The surface this binder covers, on a TlpA family protein disulfide reductase, combines a hydrophobic helix face with neighbouring loops that present a tryptophan, exposed backbone groups and several acidic side chains.

Target sequence: MVGIDGKLATVRAEPGQVVFSNFWGTWCDSCEKEINLILGLYRDYFPLSVKFVSVAVDSIEDVVVFNKKKMITYPVYVSDISAIRFLLKYGDSSGVLPFTLVAHGRFRRAFVGELKDKAIREFIDKELCLVRKDVGL

Starting minibinder, 87 residues: QRRKYLSEEKANKLMKLYFRFAKENPRFKEYIMQSFLQLVAEFFPEEREREGSGRLTSEEVLEKAAEFMKKEGLPEEFREEMKRILQ

Here is the predicted structure of the unmutated complex.
Amino acid sequence: MVGIDGKLATVRAEPGQVVFSNFWGTWCDSCEKEINLILGLYRDYFPLSVKFVSVAVDSIEDVVVFNKKKMITYPVYVSDISAIRFLLKYGDSSGVLPFTLVAHGRFRRAFVGELKDKAIREFIDKELCLVRKDVGL
Amino acid sequence: QRRKYLSEEKANKLMKLYFRFAKENPRFKEYIMQSFLQLVAEFFPEEREREGSGRLTSEEVLEKAAEFMKKEGLPEEFREEMKRILQ
Repeated sequence: MVGIDGKLATVRAEPGQVVFSNFWGTWCDSCEKEINLILGLYRDYFPLSVKFVSVAVDSIEDVVVFNKKKMITYPVYVSDISAIRFLLKYGDSSGVLPFTLVAHGRFRRAFVGELKDKAIREFIDKELCLVRKDVGL
Repeated sequence: QRRKYLSEEKANKLMKLYFRFAKENPRFKEYIMQSFLQLVAEFFPEEREREGSGRLTSEEVLEKAAEFMKKEGLPEEFREEMKRILQ
């Protein structure tokens, strides 16, 4: 479980597991527009063992209110500055939100800005296929 | 001459100040927060930068905040609170 300090190092994945990490904030209108897309991804890919990590660059008070209003079903963690430093390390250096990182093993692919439903689904499907080949499934 | 670089503790306090400022200025909330993220990118040029370079001092943080406030016409009380955090 990631604490309110937002340290992603405490988030654990199974070997070869695809991890979908999304960085956002309640202040971010573009992030709000993609919430329903991410809800759909969670519904469809969580049963396929994709791990979802939602990290809000925000106050815990505002996130609690916002998540209740938006009926968010996937787990959300509140971050501090360490999550922003992580985002800058693995994304482009612009610090733009929304930001999505898809990872498995040592593989990392960043998506900066608002996701496109078809593109992200095709990408996750491809990476799931690759992971199954790598672990002999 | 030692330079006083922005610590993680002070950066977290700045982040909380920016959250409040964005909430108080809803028409500009996304722009305010995206500007903060860009500022942090300049303060913490992690593994992409050679040792000892690229980090900003408290004075440089205040200068960039002043430029931002001038450019966008935002209230100067924000700068005063930043000064208190950066002391």

All structures here are computed, and every effect on binding is judged from those models, with nothing measured.

At the start, the binder's second helix lays M33, Q34 and L37 against target W27, while F36 and V40 cover target I81 and I84. Its first helix sets N12 and M15 beside target D80, and F19 along target V57 to S59. Binder E8, K23, K29 and E47 form salt bridges with target R85, D62, D29 and K89, respectively. Each design is built on and compared with the current lead, initially this starting sequence.

How is binding affected by A11V + M33H + E46R?

Result: Negatively, the prediction says. Binder A11 originally touches target I81 and M33 rests on target W27, while E46 has no steady partner. The altered binder cannot be placed on the target with confidence, so there are no new contacts to interpret and no single substitution to blame.

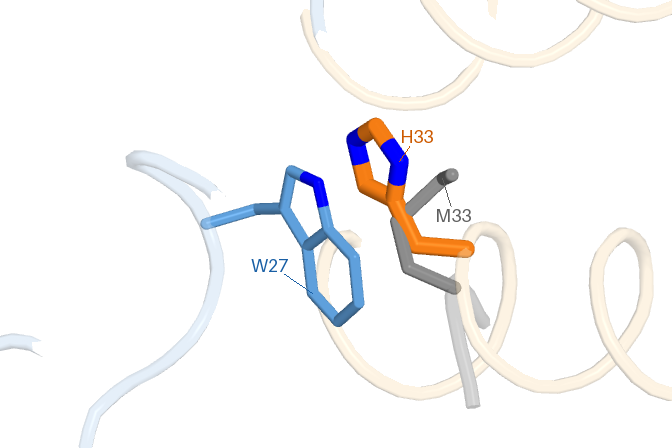
Binder M33H beside target W27, with the old side chain in gray, the new one in orange and the target in blue. Throughout, dashed lines are the polar contacts of just the one model drawn; the text goes by what most predictions agree on, which may be fewer bonds.

How does L37Q change affinity for the target?

Result: It is predicted to lower it. From the second helix, leucine reaches among target W27, I84, G95 and L97. Glutamine trades that packing for a hydrogen bond to the G95 backbone, probably poor compensation for putting a polar amide in a largely hydrophobic site.

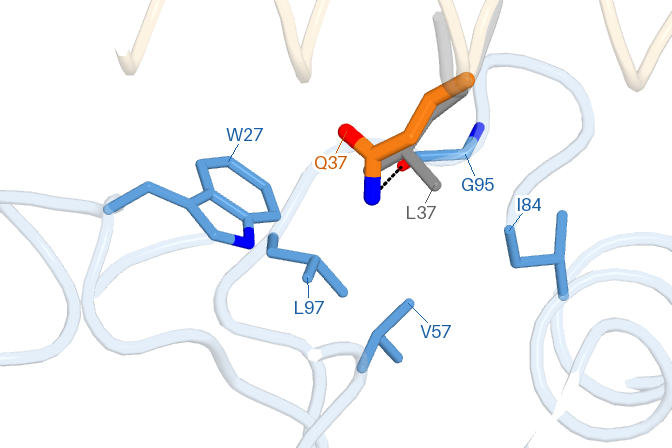
Binder L37Q among target W27, V57, I84, G95 and L97.

With K29R, is binding to the target tightened or loosened?

Result: Seemingly neither, as modelled, and the substitution is not kept. Arginine, like lysine, lies against target W27 and pairs with target D29. Both offer a long stem with a positive tip, which may make them interchangeable here.

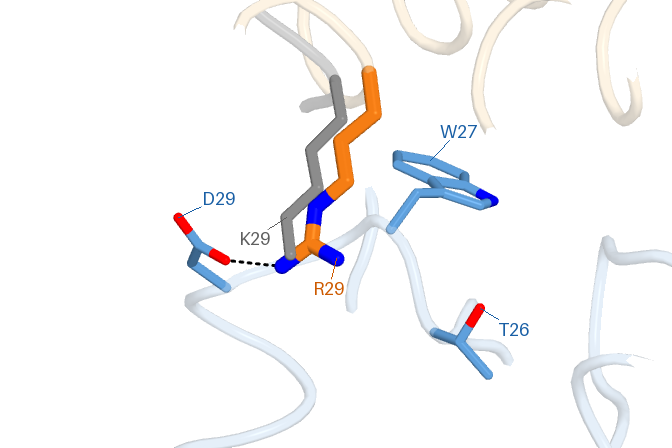
Binder K29R near target T26, W27 and D29.

Does K29F + Q38L + E46Y help or hurt?

Result: It hurts predicted binding. Beforehand, binder K29 engages target W27 and D29, Q38 grazes target S94, and E46 has no lasting contact. Afterwards, no reliable binding arrangement emerges. Phenylalanine cannot supply the lysine's salt bridge, but any of these second-helix substitutions could contribute.

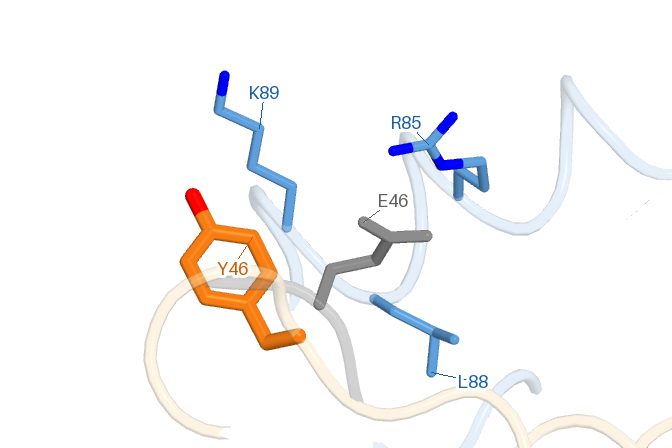
Binder E46Y with target R85, L88 and K89.

How is binding affected by Q38F?

Result: It isn't, really, in the computed complex. The binder's new ring settles against target S94, which glutamine only brushes. A small polar serine presumably offers an aromatic ring little reward, and the starting sequence remains the current lead.

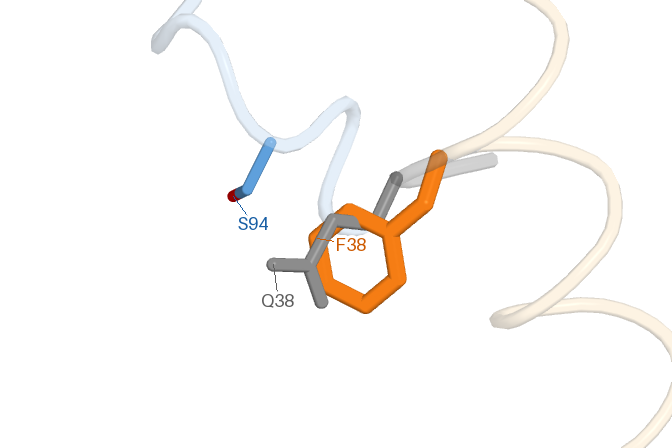
Binder Q38F beside target S94.

How does P45K change affinity for the target?

Result: It probably raises it, according to the prediction, and this design becomes the current lead. Proline makes no steady contact from this spot in the second helix. Lysine lies along target L88 and hydrogen-bonds to the backbone of target S93, chemistry that suits its hydrocarbon stem and amino tip. Nearby, binder A41 gains contact with target S94, and binder F44 with target I81 and I84, although binder E47 no longer rests on target K89. Removing proline may also let the helix sit better.

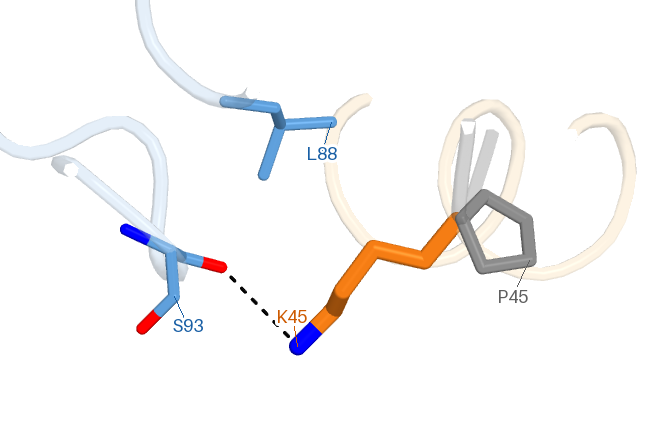
Binder P45K with target L88 and S93.

With Y5I, is binding tightened or loosened?

Result: Loosened, by the look of the model. Neither side chain at this binder loop position holds on to the target, and elsewhere binder F19 gains contact with target W27. The contacts do not explain the decline.

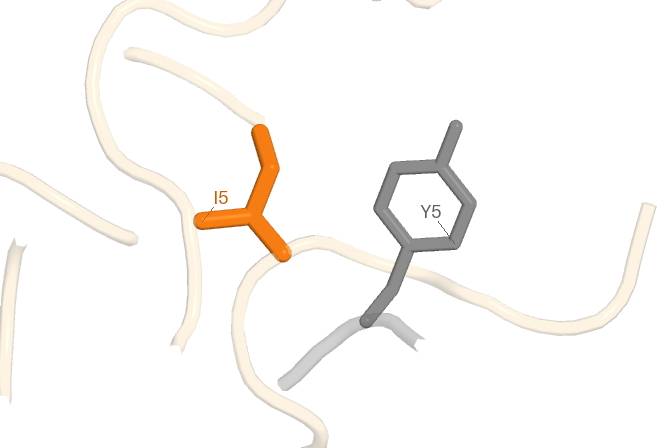
Binder Y5I, with no target residue close enough to be drawn.

Does K29R + Q38K + G52P help or hurt?

Result: It is expected to hurt. Binder R29 preserves the contacts with target W27 and D29, and loop position 52 stays out of the interface. Binder Q38 sits against target S94 in the current lead, whereas lysine hardly reaches it. Binder E8 also slips off target I81, and binder E30 loses a hydrogen bond to target S30. Since K29R alone is neutral in the starting sequence, suspicion falls on the other substitutions, but neither is isolated.

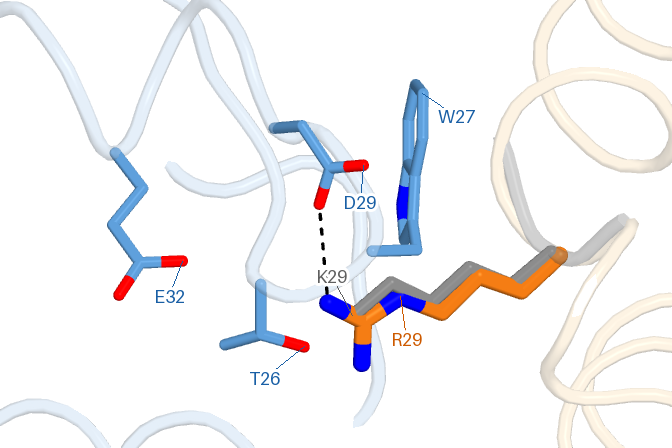
Binder K29R with target T26, W27, D29 and E32.

How is binding affected by M15F?

Result: Negatively, as computed. In the first helix, methionine touches target D80 and I81, while phenylalanine keeps I81 but shifts to target V57 and D58. Binder F19 and R48 pick up contacts, yet binder E8 loses its packing against target I81, N12 its hydrogen bond to that residue's backbone, and K29 its salt bridge to target D29. The rigid ring seems to disturb a fit that flexible methionine allows.

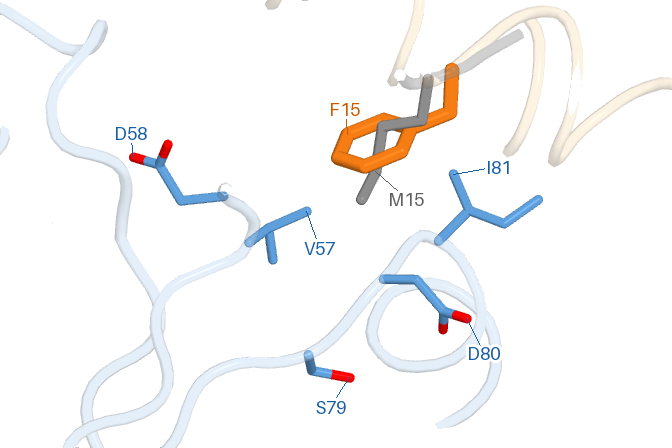
Binder M15F among target V57, D58, D80 and I81.

How does L37F change affinity for the target?

Result: It probably leaves predicted affinity unchanged, so the current lead stays. Phenylalanine retains the binder leucine's contacts with target W27 and I84, and exchanges target L97 for V57 and I81. Set beside the glutamine result, this suggests that hydrophobic character matters more here than exact shape.

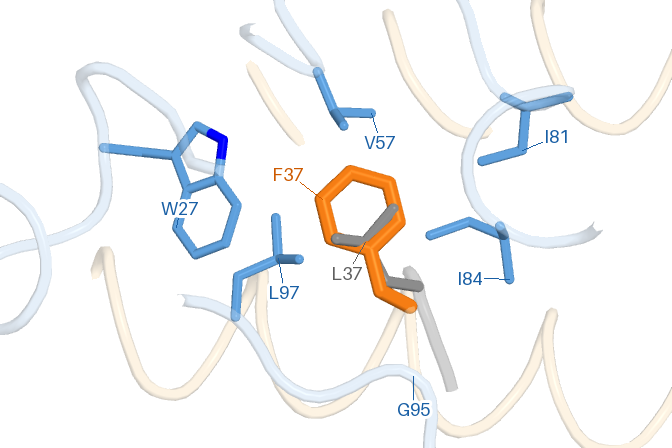
Binder L37F among target W27, V57, I81, I84 and L97.

With K29R + L37F + E46G, is binding tightened or loosened?

Result: Tightened, by the look of the prediction, and all three substitutions join P45K in the current lead. Binder R29 keeps lysine's partners, target W27 and D29. Binder F37 holds target W27 and I84 and reaches V57 in place of L97. Position 46 has no steady contact before or after, and binder E47 loses a salt bridge to target R85. K29R and L37F each look neutral alone, so the gain could come from E46G or from the combination. The contacts do not settle which.

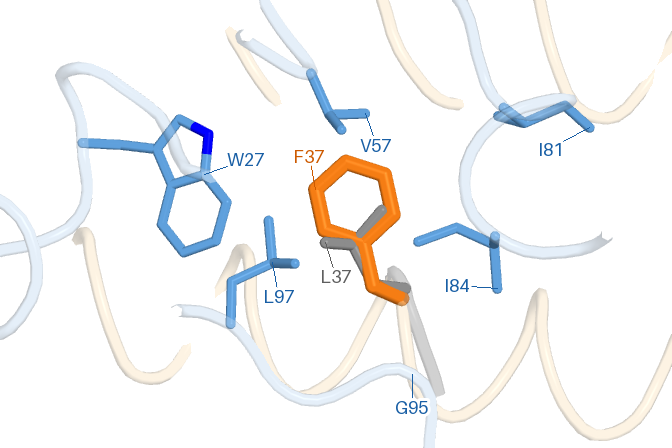
Binder L37F with target W27, V57, I84 and L97.

Does V40A help or hurt?

Result: It hurts modelled binding. Alanine still touches target I81 and I84 from the second helix, but it probably fills the space against these branched side chains less well than valine. Binder N12 also loses a hydrogen bond to target D80, while binder E47 regains its bridge to target R85.

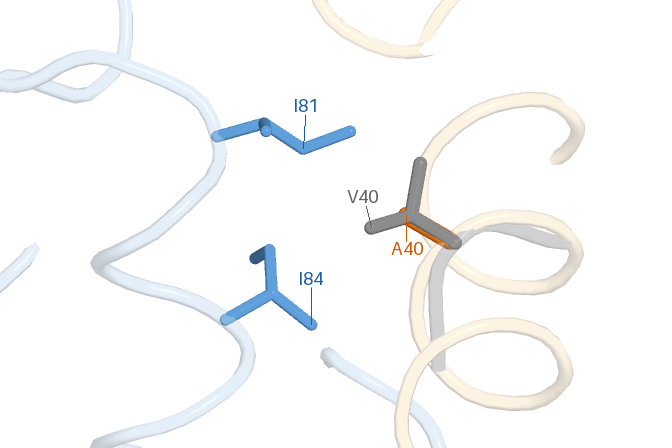
Binder V40A against target I81 and I84.

How is binding affected by R3H + M15F + K71E?

Result: Negatively, in the model. Binder positions 3, in a loop, and 71, in the third helix, have no steady target contact in either form. At 15, the ring trades target D80 for D58, and binder E8 again loses contact with target I81. This echoes M15F alone, though the other substitutions may contribute.

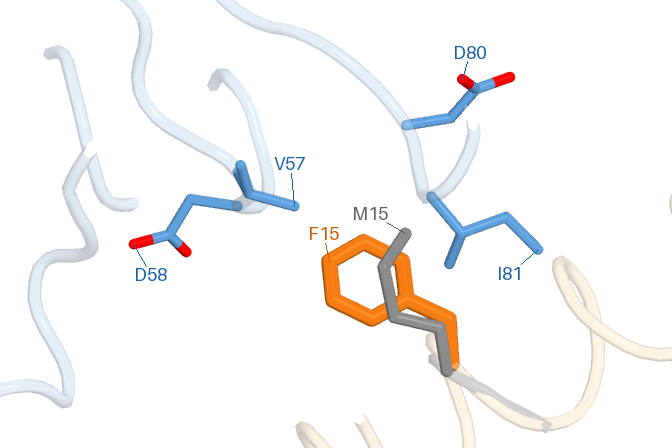
Binder M15F near target V57, D58, D80 and I81.

How does A11L change affinity for the target?

Result: It is expected to lower it. Alanine in the first helix just skims target I81, and leucine makes fuller contact with it. The contacts give no clear reason for the loss, though the larger side chain may be awkward to accommodate.

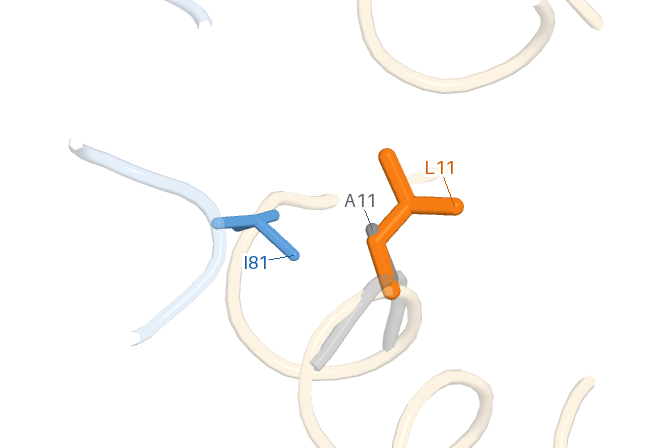
Binder A11L beside target I81.

With F19Y + M33W + K45Q, is binding tightened or loosened?

Result: Greatly loosened, as predicted. At binder 19, tyrosine leaves target W27 and lies along V57 to S59, hydrogen-bonding to the D58 backbone. At 33, where methionine touches only target W27, tryptophan also reaches V57, I84, L97 and the G95 backbone. Binder Q34 and F37 both lose target W27, and Q34 loses its hydrogen bond to target L97, as though the tryptophan crowds them out. Meanwhile, glutamine at 45 gives up lysine's hold on target L88 and S93. Both the crowding and that loss are plausible causes, and they cannot be separated here.

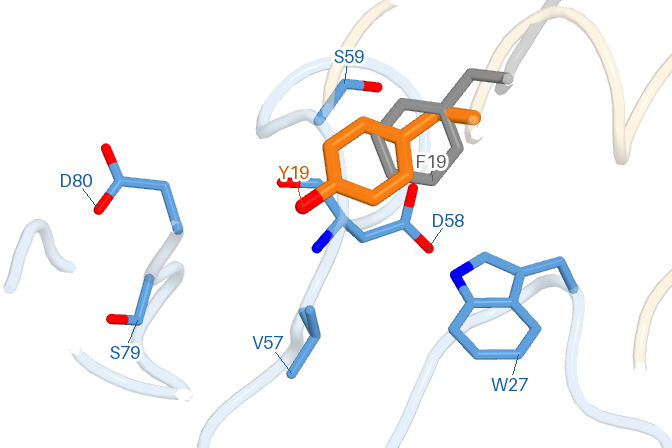
Binder F19Y with target W27, V57, D58 and S59.

Does M15F by itself help or hurt, now that the current lead has changed?

Result: It hurts computed binding here too. The ring keeps target I81 and swaps D80 for D58. Binder E8 parts from target I81, N12 loses its hydrogen bond to target D80, and A41 leaves target L88. The recurring disturbance suggests that this position suits a slim, flexible side chain.

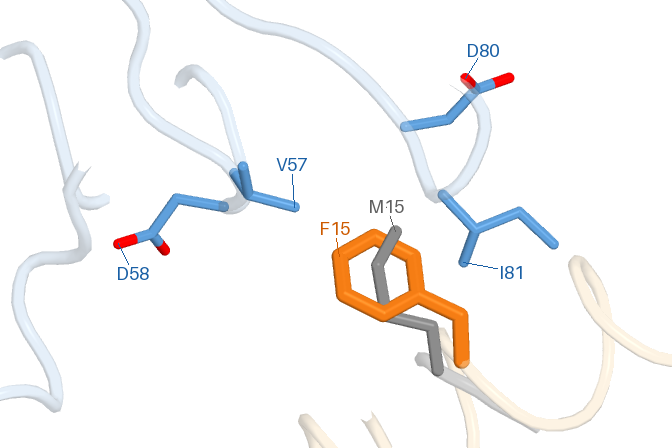
Binder M15F with target V57, D58, D80 and I81.

How is binding affected by E8D + A11Q + F37N?

Result: Very negatively, by prediction. In the current lead, binder E8 meets target I81 and R85, A11 lightly touches I81, and F37 sits among target W27, V57 and I84. With the substitutions, no trustworthy placement is found. A polar amide at 37 recalls L37Q, but the shorter acid at 8 and the added bulk at 11 may also matter.

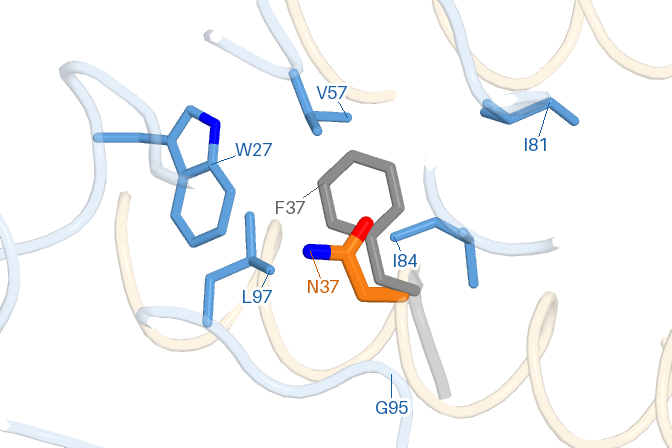
Binder F37N among target W27, V57, I81 and I84.

How does V61A change affinity for the target?

Result: It probably lowers it, on the computed evidence. Neither valine nor alanine at this third-helix position makes steady contact with the target, and binder A11 and F37 even gain contact with target I81. The interface offers no explanation, though valine may support the binder's own fold.

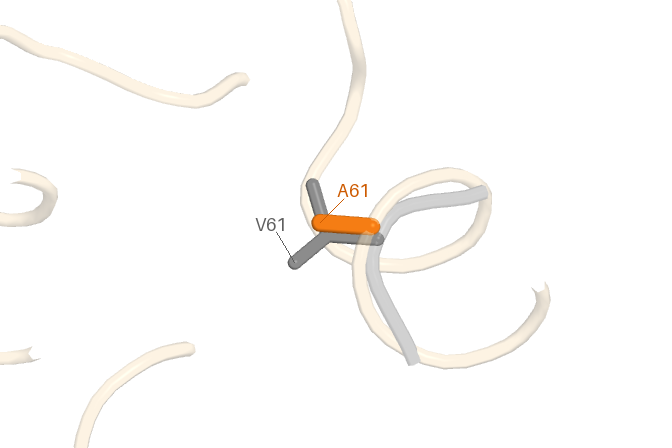
Binder V61A, with no target residue near enough to be shown.

The best design overall carries K29R + L37F + P45K + E46G. Its predicted binding is far better than that of the starting sequence, and its interface is modelled with confidence.

Final sequence: QRRKYLSEEKANKLMKLYFRFAKENPRFREYIMQSFFQLVAEFFKGEREREGSGRLTSEEVLEKAAEFMKKEGLPEEFREEMKRILQ

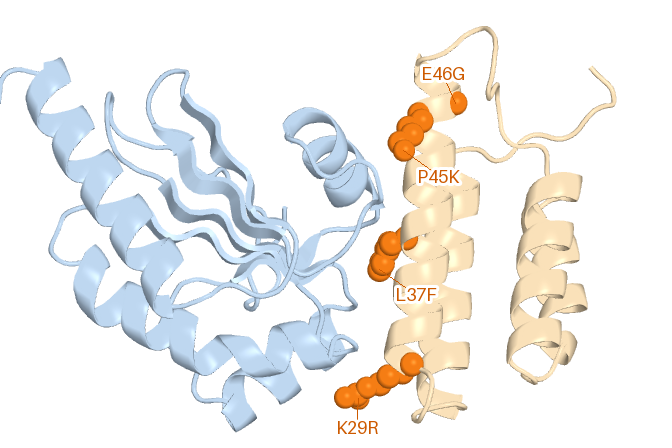
The whole final complex, with the target in pale blue, the binder in pale orange and the side chains that differ from the start as orange spheres.

So what does this target want from a binder? The predictions favor a hydrophobic helix face spanning target W27, I81, I84 and L88, with methionine at binder position 33, phenylalanine or leucine at 37, valine over alanine at 40, and A41 and F44 alongside. At one end they favor lysine at 45, the clearest single gain, reaching target L88 and the S93 backbone. At the other, either lysine or arginine at 29 serves target W27 and D29. Glycine at 46 is supported only in combination.

Around that centre, the favored design keeps a small A11 and a flexible M15 near target I81, and F19 against target W27 and D58. Binder E8 and K23 supply salt bridges to target R85 and D62, while binder N12, E30 and Q34 supply hydrogen bonds, though none of these polar residues is tested alone. The predictions argue against a polar amide at 37, phenylalanine at 15 and extra bulk at 11, and against assuming that binder residues outside the interface, such as Y5 and V61, are free to change.